Side-chain replacements in a minibinder against a cobalamin-binding protein

The target is a protein that binds cobalamin (vitamin B12), and the sequence shown may be a single domain of it. The site is a largely hydrophobic surface formed by several helices, bordered by loops and charged residues.

Target sequence: MNELTGALAELEEKSVRELVQAQLSNGKDPMKILEDLKVGMDIVGQRFAEGEYFLVELVMSADIFNRALDILEPKLLEAQKGEGKGTIVIGTVKGDIHYIGKNLVVAFLKSNGFEVHDLGEDVAPERFVEKLKESGAPILALSGLITTTHDVMRETVEALKSAGLRDKVKVMIGGCDVNQEVVDYTGADAFGGDAVSAVEIAGRFLAELG

Starting binder, 78 residues: RKRKFSKEEQKEELEELRDAMFEYLRDNGNNNPELFEEVNEMIEILIETSDRFSDEQFIRSLVDAAILFAVLAYVYSR

This is the structural model for those sequences.
Amino acid sequence: MNELTGALAELEEKSVRELVQAQLSNGKDPMKILEDLKVGMDIVGQRFAEGEYFLVELVMSADIFNRALDILEPKLLEAQKGEGKGTIVIGTVKGDIHYIGKNLVVAFLKSNGFEVHDLGEDVAPERFVEKLKESGAPILALSGLITTTHDVMRETVEALKSAGLRDKVKVMIGGCDVNQEVVDYTGADAFGGDAVSAVEIAGRFLAELG
Amino acid sequence: RKRKFSKEEQKEELEELRDAMFEYLRDNGNNNPELFEEVNEMIEILIETSDRFSDEQFIRSLVDAAILFAVLAYVYSR
């Protein structure tokens, strides 16, 4: 456990602020700093589950995370080179209700300059296709918590092929238990484990298309 | 000692979390009604769907809600 992750998990606001400032001054990638803070939030959740922490600690950790975002913002803007980001269609696939992780991805994509068309949850393959046609978006992000949604992700990629969109749209998948094997099974282009990786993958997709 | 939450306890925790989030926003001078609505909507969706969560999924959802809350507060402070 690195020092920044530990400081957040211990709810040490001053230490978190100083470490973030120092790491930025030393040239550390702001997205890597966010990854370390996210791991700290996971530890807070573990302590809540174990009864060591309560809701007040959870809200305190969110406050510390928010203050770290404020410090990171100028460097995040510098990392966004070039004009205009791309457009992304995102949704949780049919049969899945897990939305908060997707909504976190949406928030991070928007904060990084992407135009995001969020279709919500329980989204049928044909609705994704319709929105991609309407928007012209080059990126589709599919979310799913449970392994049975992998079949629906595959159906959605197949719907893109049937509509003639597959060569025009890069597809990322996310959620629980996704990996390269799931990417291969569904016919997607990449997988991401969290909101930070989703931003990195979206940037890569645009570079590949461009 | 892992906690277990009845469905009624899950709802109570979510309502308390919403109250704590609103209090935090007010204490920090944030009066943006759109942000309050986003937070309320986030929590209401969790309340509506919490009966489908395992204990582990419930805890995961609380952590994700805390992170999303932090990000929303950041975005709306811009």

Helix 3 of the starting binder lies along target residues F48, M41, L58, F65 and L104 and ends near the acidic D70 and E73. Helix 1 meets target L55, V59 and D63, while helix 2 meets the target segment from I97 to I100. All structures and binding outcomes described here come from computational prediction, not measurement. Each trial modifies the best design so far, and replacements are carried forward only where stated.

1. I67M replaces a binder isoleucine in helix 3 that rests against target K38, M41, F65 and L104. Taken alone, this variant is predicted to bind less tightly than the starting design. Methionine loses F65 while keeping the other partners, and the salt bridge from binder R78 to target D70 disappears. The branched isoleucine probably fits this hydrophobic patch better than a flexible chain does.

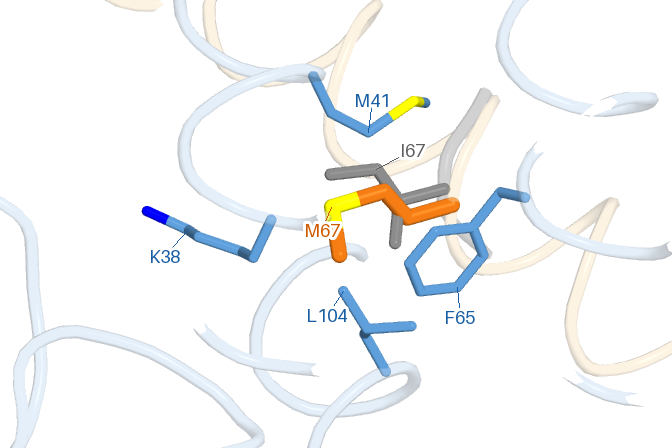
Binder I67M, with the old side chain in gray, the new one in orange, and target K38, M41, F65 and L104 in blue. Each close-up shows one of several predicted models, with close polar atoms joined by dashes; the text goes by what most predictions agree on, which may be fewer bonds.

2. D64I puts a hydrophobic residue in place of a helix 3 aspartate that only grazes target I100 and G101. With D64I in place, the binder is predicted to underperform the best design so far. The isoleucine merely brushes target G193, while binder I67 loses target K38 and binder R78 loses target D70. The added bulk may disturb the helix without finding useful packing.

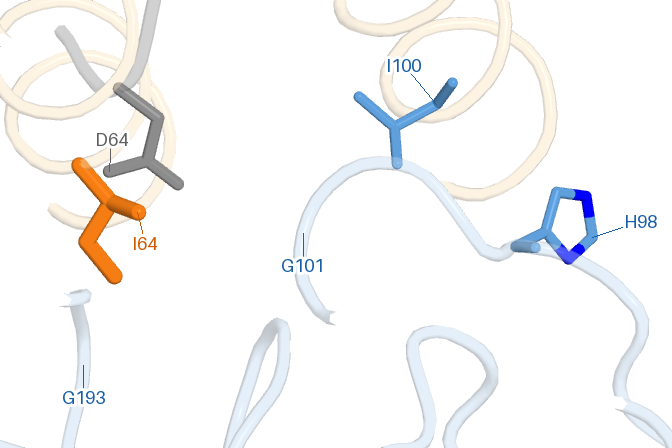
Binder D64I beside target H98, I100, G101 and G193.

3. D64T exchanges the same aspartate, at the fringe of target I100 and G101, for a small, neutral threonine. Predicted binding stays about the same, and D64 is retained. Both T64 and binder I45 now pack against target I100. The negative charge thus seems dispensable, although the added contacts bring no evident benefit.

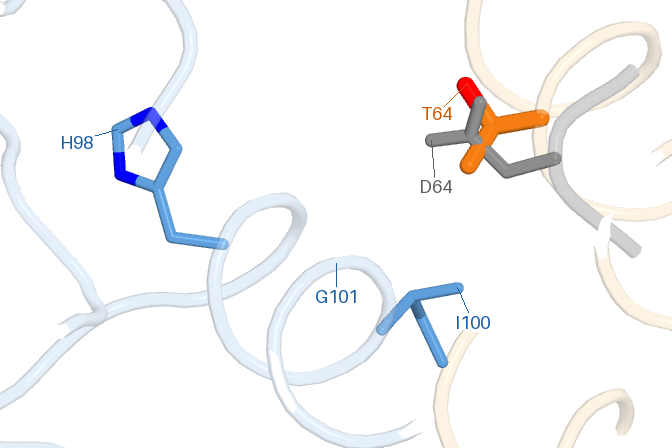
Binder D64T beside target H98, I100 and G101.

4. N28F introduces an aromatic ring in helix 1, where the asparagine makes only glancing contact with target R67. On its own, the replacement is expected to leave binding far weaker than in the best design so far. The binder cannot be placed reliably on the target, so contacts offer no explanation. A large nonpolar ring may be poorly accommodated at this polar edge.

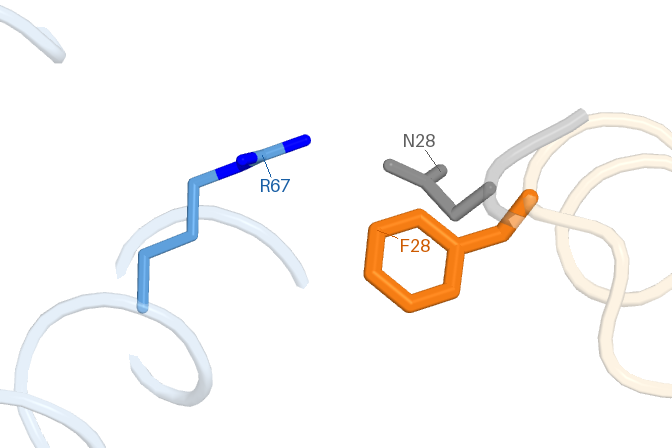
Binder N28F near target R67.

5. L62K substitutes lysine for a helix 3 leucine that lies against target F48. With this lysine, the binder is predicted to fall far short of the best design so far. Its position on the target becomes uncertain. A plausible cause is the cost of burying a charge where leucine offered the aromatic ring a nonpolar partner.

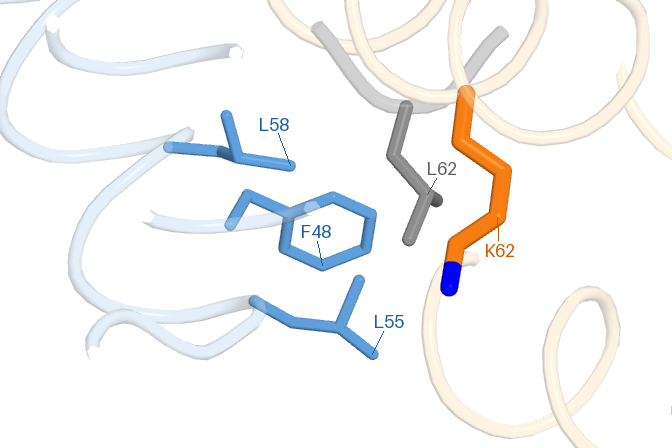
Binder L62K with target F48, L55 and L58.

6. L62V, D64P and V71L alter helix 3 together. Beforehand, L62 contacts target F48, D64 grazes target I100 and G101, and V71 contacts target L104 and F108. Predicted binding drops sharply, and no dependable model of the complex emerges. Proline lacks the backbone amide hydrogen used in helical bonding and is a reasonable suspect, but its effect cannot be separated from the two changes in size.

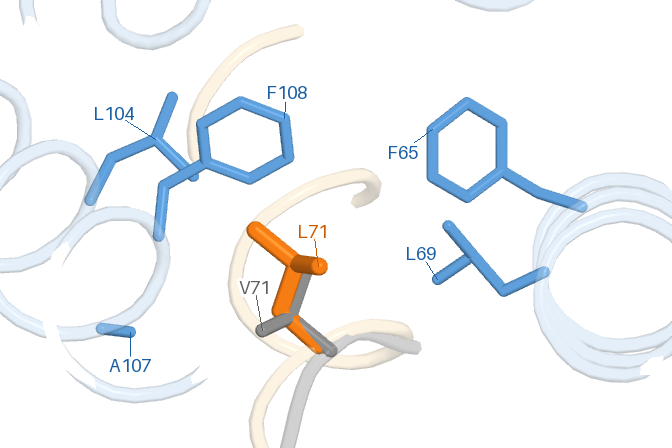
Binder V71L with target F65, L69, L104, A107 and F108.

7. A20L enlarges a helix 1 alanine that scarcely reaches target V59. Taken alone, the A20L variant is predicted to bind more tightly than the best design so far, and it is carried forward. Leucine packs against target L55, which binder L17 also contacts, and binder R3 trades target G51 for A49. The longer side chain probably extends the hydrophobic cover over L55.

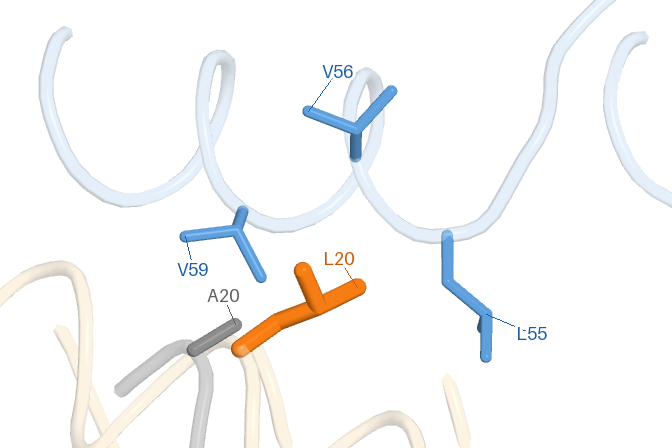
Binder A20L with target L55, V56 and V59.

8. I45M changes a helix 2 isoleucine that leans on target Y99. With I45M in place, the binder is expected to outbind the best design so far, and the replacement is kept alongside A20L. Methionine spans target I97, H98, Y99 and I100, although binder V71 loses target F108. Its longer, unbranched chain seems able to follow this segment more closely than isoleucine can.

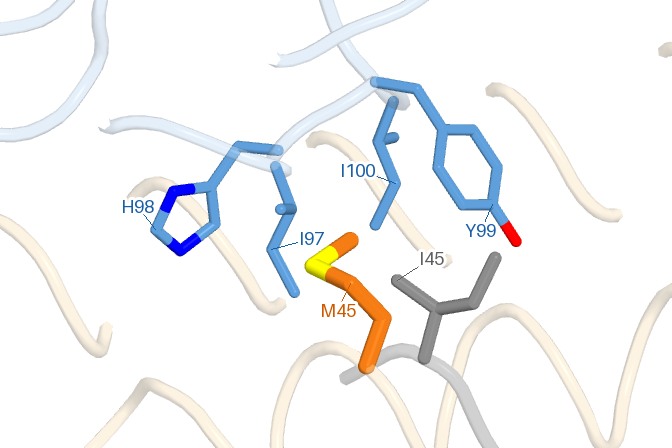
Binder I45M with target I97, H98, Y99 and I100.

9. M45Q replaces that methionine, which lies along target I97 to I100, with a polar side chain of similar length. Predicted binding goes down, so M45 stays. Glutamine holds only Y99, and binder L68 loses target I100, although binder R52 and V71 gain contacts. Comparison of the three residues tried here suggests that the position needs both reach and nonpolar character.

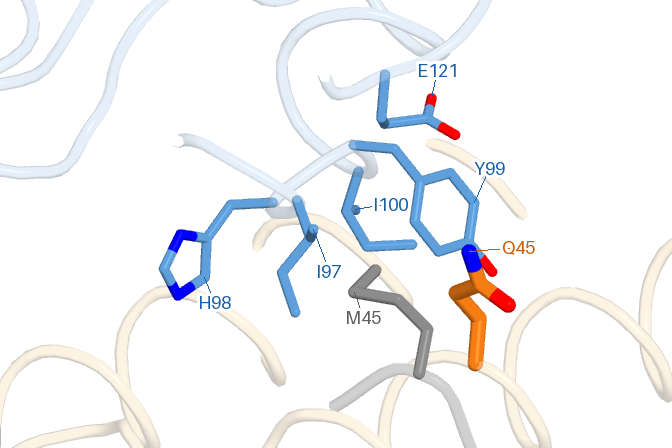
Binder M45Q with target I97, H98, Y99, I100 and E121.

10. L68E places an acid in helix 3, where leucine contacts target I100, N103 and L104. By itself, the change is predicted to give looser binding than the best design so far. Glutamate keeps I100 and forms a hydrogen bond to N103, but loses L104. That bond probably does not repay the lost packing and the cost of drawing a carboxylate out of water.

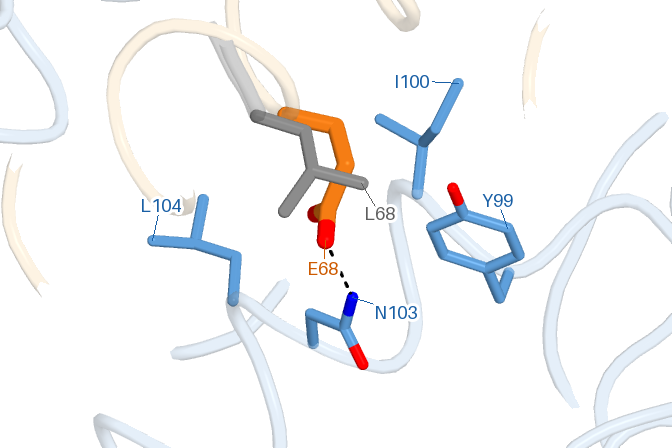
Binder L68E with target Y99, I100, N103 and L104.

11. R60Q removes the charge of a helix 3 arginine that has no persistent target partner. With glutamine here, the modelled binder underperforms the best design so far. Q60 brushes target K38 and D42, while binder M45 and L68 lose target I100 and binder F53 loses target H98. The effect may be indirect, through a shift in how the binder sits, since the local contacts do not explain it.

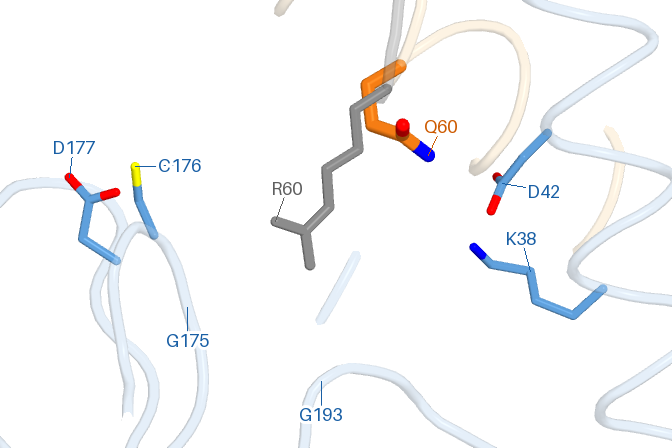
Binder R60Q with target K38, D42, C176 and D177 among the residues drawn.

12. R3K, I59S and R60F are made together. R3, in the binder's N-terminal loop, packs against target F48 and A49 and hydrogen-bonds to their backbone. In helix 3, I59 covers target G45, F48 and A49, while R60 has no lasting contact. Computed binding falls steeply, and the arrangement of the complex is too uncertain to interpret. Disruption around F48 is plausible, but no single replacement can be blamed.

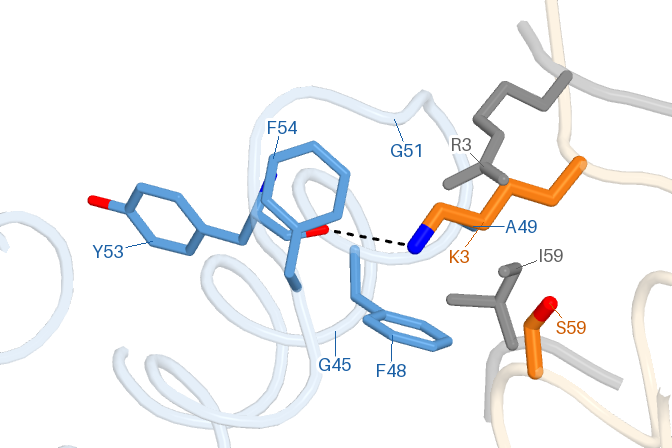
Binder R3K and I59S with target G45, F48, A49, G51, Y53 and F54.

13. T49I replaces a helix 2 threonine that contacts target I97 and H98 and hydrogen-bonds to the latter. Taken alone, this variant is predicted to bind about as tightly as the best design so far, and it is not adopted. Isoleucine keeps both packing partners without the hydrogen bond, and binder F53 loses H98. Extra nonpolar surface may offset these losses.

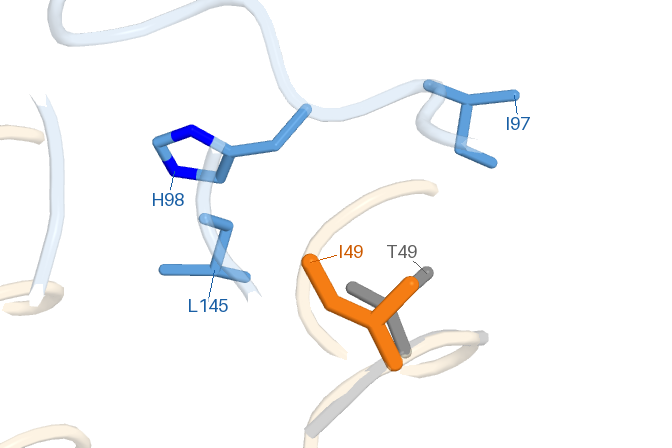
Binder T49I with target I97, H98 and L145.

14. Y74E exchanges a tyrosine near the end of helix 3, lying against target L69, D70 and E73, for glutamate. With Y74E in place, the binder is expected to trail the best design so far. Glutamate loses L69 and brings its negative charge close to D70 and E73, while binder A70 loses target F65. Repulsion and the missing ring probably both contribute.

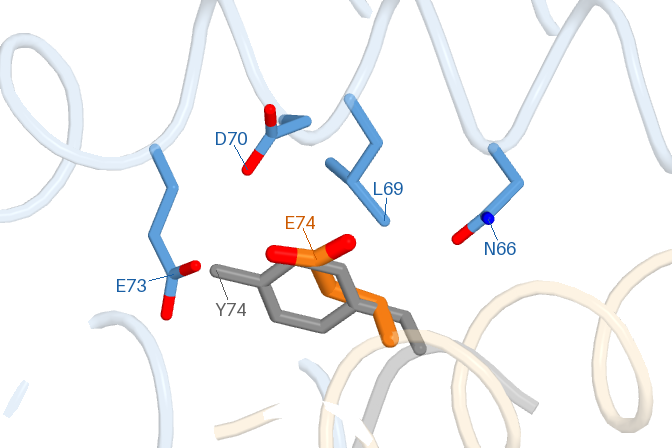
Binder Y74E with target N66, L69, D70 and E73.

15. E41K reverses the charge of a helix 2 residue in marginal contact with target Y99. Predicted binding is essentially unchanged, and E41 remains. Lysine settles against Y99, and binder R78 forms a salt bridge with target D70. This position appears to tolerate either charge.

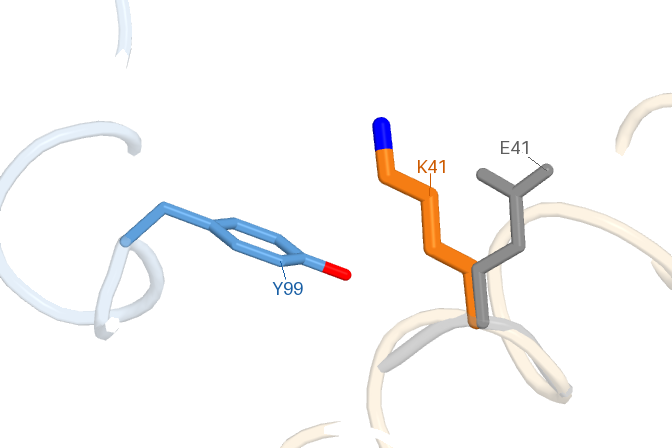
Binder E41K beside target Y99.

16. R60K, A73V and Y74H all lie in helix 3. Beforehand, R60 has no stable partner, A73 just reaches target N66, and Y74 rests on target L69, D70 and E73. Taken together, the replacements are predicted to give tighter binding than the best design so far, and all are carried forward. Histidine keeps the tyrosine's packing partners and adds hydrogen bonds to D70 and E73, plus a backbone hydrogen bond with N66. V73 packs against N66, whereas K60 sits near the like charge of target K38. The gains at the helix end may outweigh that repulsion, but the individual contributions are unresolved.

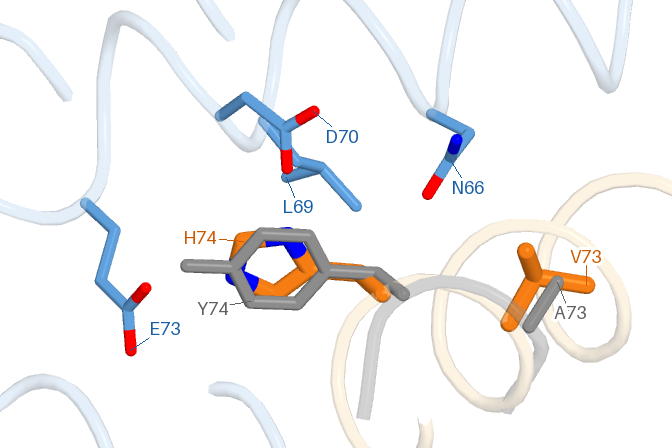
Binder Y74H and A73V with target N66, L69, D70 and E73.

17. V63R puts a long, charged side chain in place of a helix 3 valine that abuts target M41. With V63R in place, the binder is predicted to perform far below the best design so far. Arginine forms a salt bridge with target D42, but binder I59 loses target G45 and binder A70 loses target F65. Losses on both sides of the replacement suggest that its bulk unseats the helix.

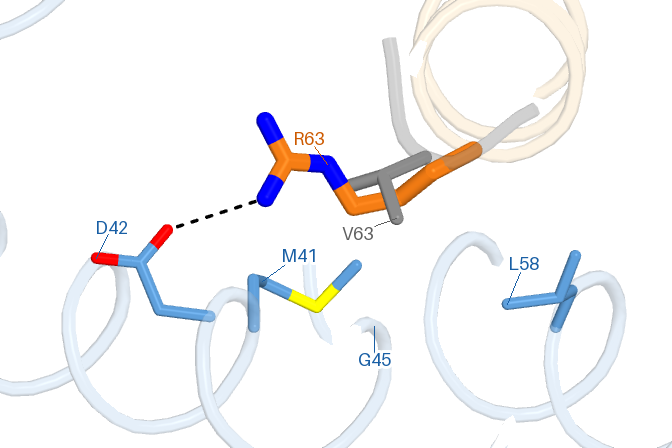
Binder V63R with target M41, D42, G45 and L58.

18. Y24H, A66Y and I67Q are combined. In helix 1, Y24 contacts target V59 and hydrogen-bonds to target D63. In helix 3, A66 meets target L58, and I67 meets target K38, M41, F65 and L104. Predicted binding goes down by a large margin. H24 loses the hydrogen bond, Y66 adds packing and a hydrogen bond to the M41 backbone, and Q67 bonds to target D42 but gives up K38 and F65. Binder R3, F5 and M45 also lose contacts, while N28, V63 and D64 gain some. Crowding and buried polarity may outweigh the new bonds, though the three effects cannot be separated.

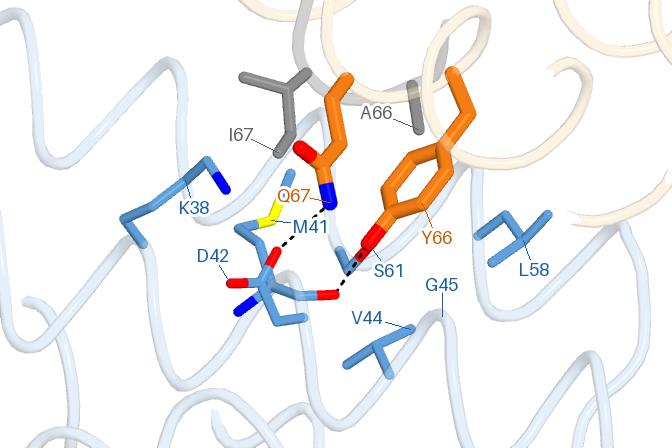
Binder I67Q and A66Y with target K38, M41, D42 and L58 among the residues drawn.

The best design overall is that of trial 16, which carries A20L, I45M, R60K, A73V and Y74H. It is predicted to bind far better than the starting design, and its interface is modelled with confidence.

Final binder sequence: RKRKFSKEEQKEELEELRDLMFEYLRDNGNNNPELFEEVNEMIEMLIETSDRFSDEQFIKSLVDAAILFAVLVHVYSR

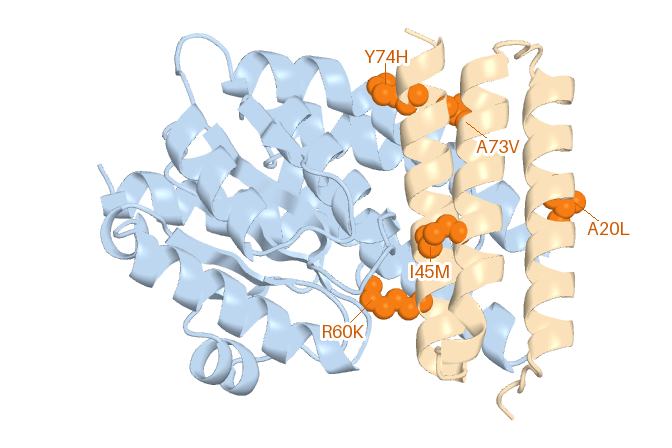
The final complex, with the target in pale blue, the binder in pale orange, and side chains that differ from the start as orange spheres.

The predictions favor a binder whose helix 3 presents a closely fitted nonpolar face: I59 and L62 against target F48, V63 against target M41, I67 against target F65 and L104, and L68 against target I100 and L104, with small alanines at binder positions 66 and 70. On the flanks, they favor hydrophobic side chains with enough reach, namely leucine at position 20 for target L55 and methionine at position 45 for target I97 to I100. At the acidic edge formed by target D70 and E73, the preferred design has a hydrogen-bonding histidine at position 74, tested only together with V73 and K60.

The predictions disfavor charge at binder positions 62, 63 and 68, even where a salt bridge or hydrogen bond forms. They also disfavor glutamate at 74, glutamine at 45 or 60, methionine at 67, isoleucine at 64 and phenylalanine at 28. Lysine at 41, isoleucine at 49 and threonine at 64 are tolerated without predicted gain. Polar contacts appear most useful at the rim of the site, where they can be added without sacrificing hydrophobic packing.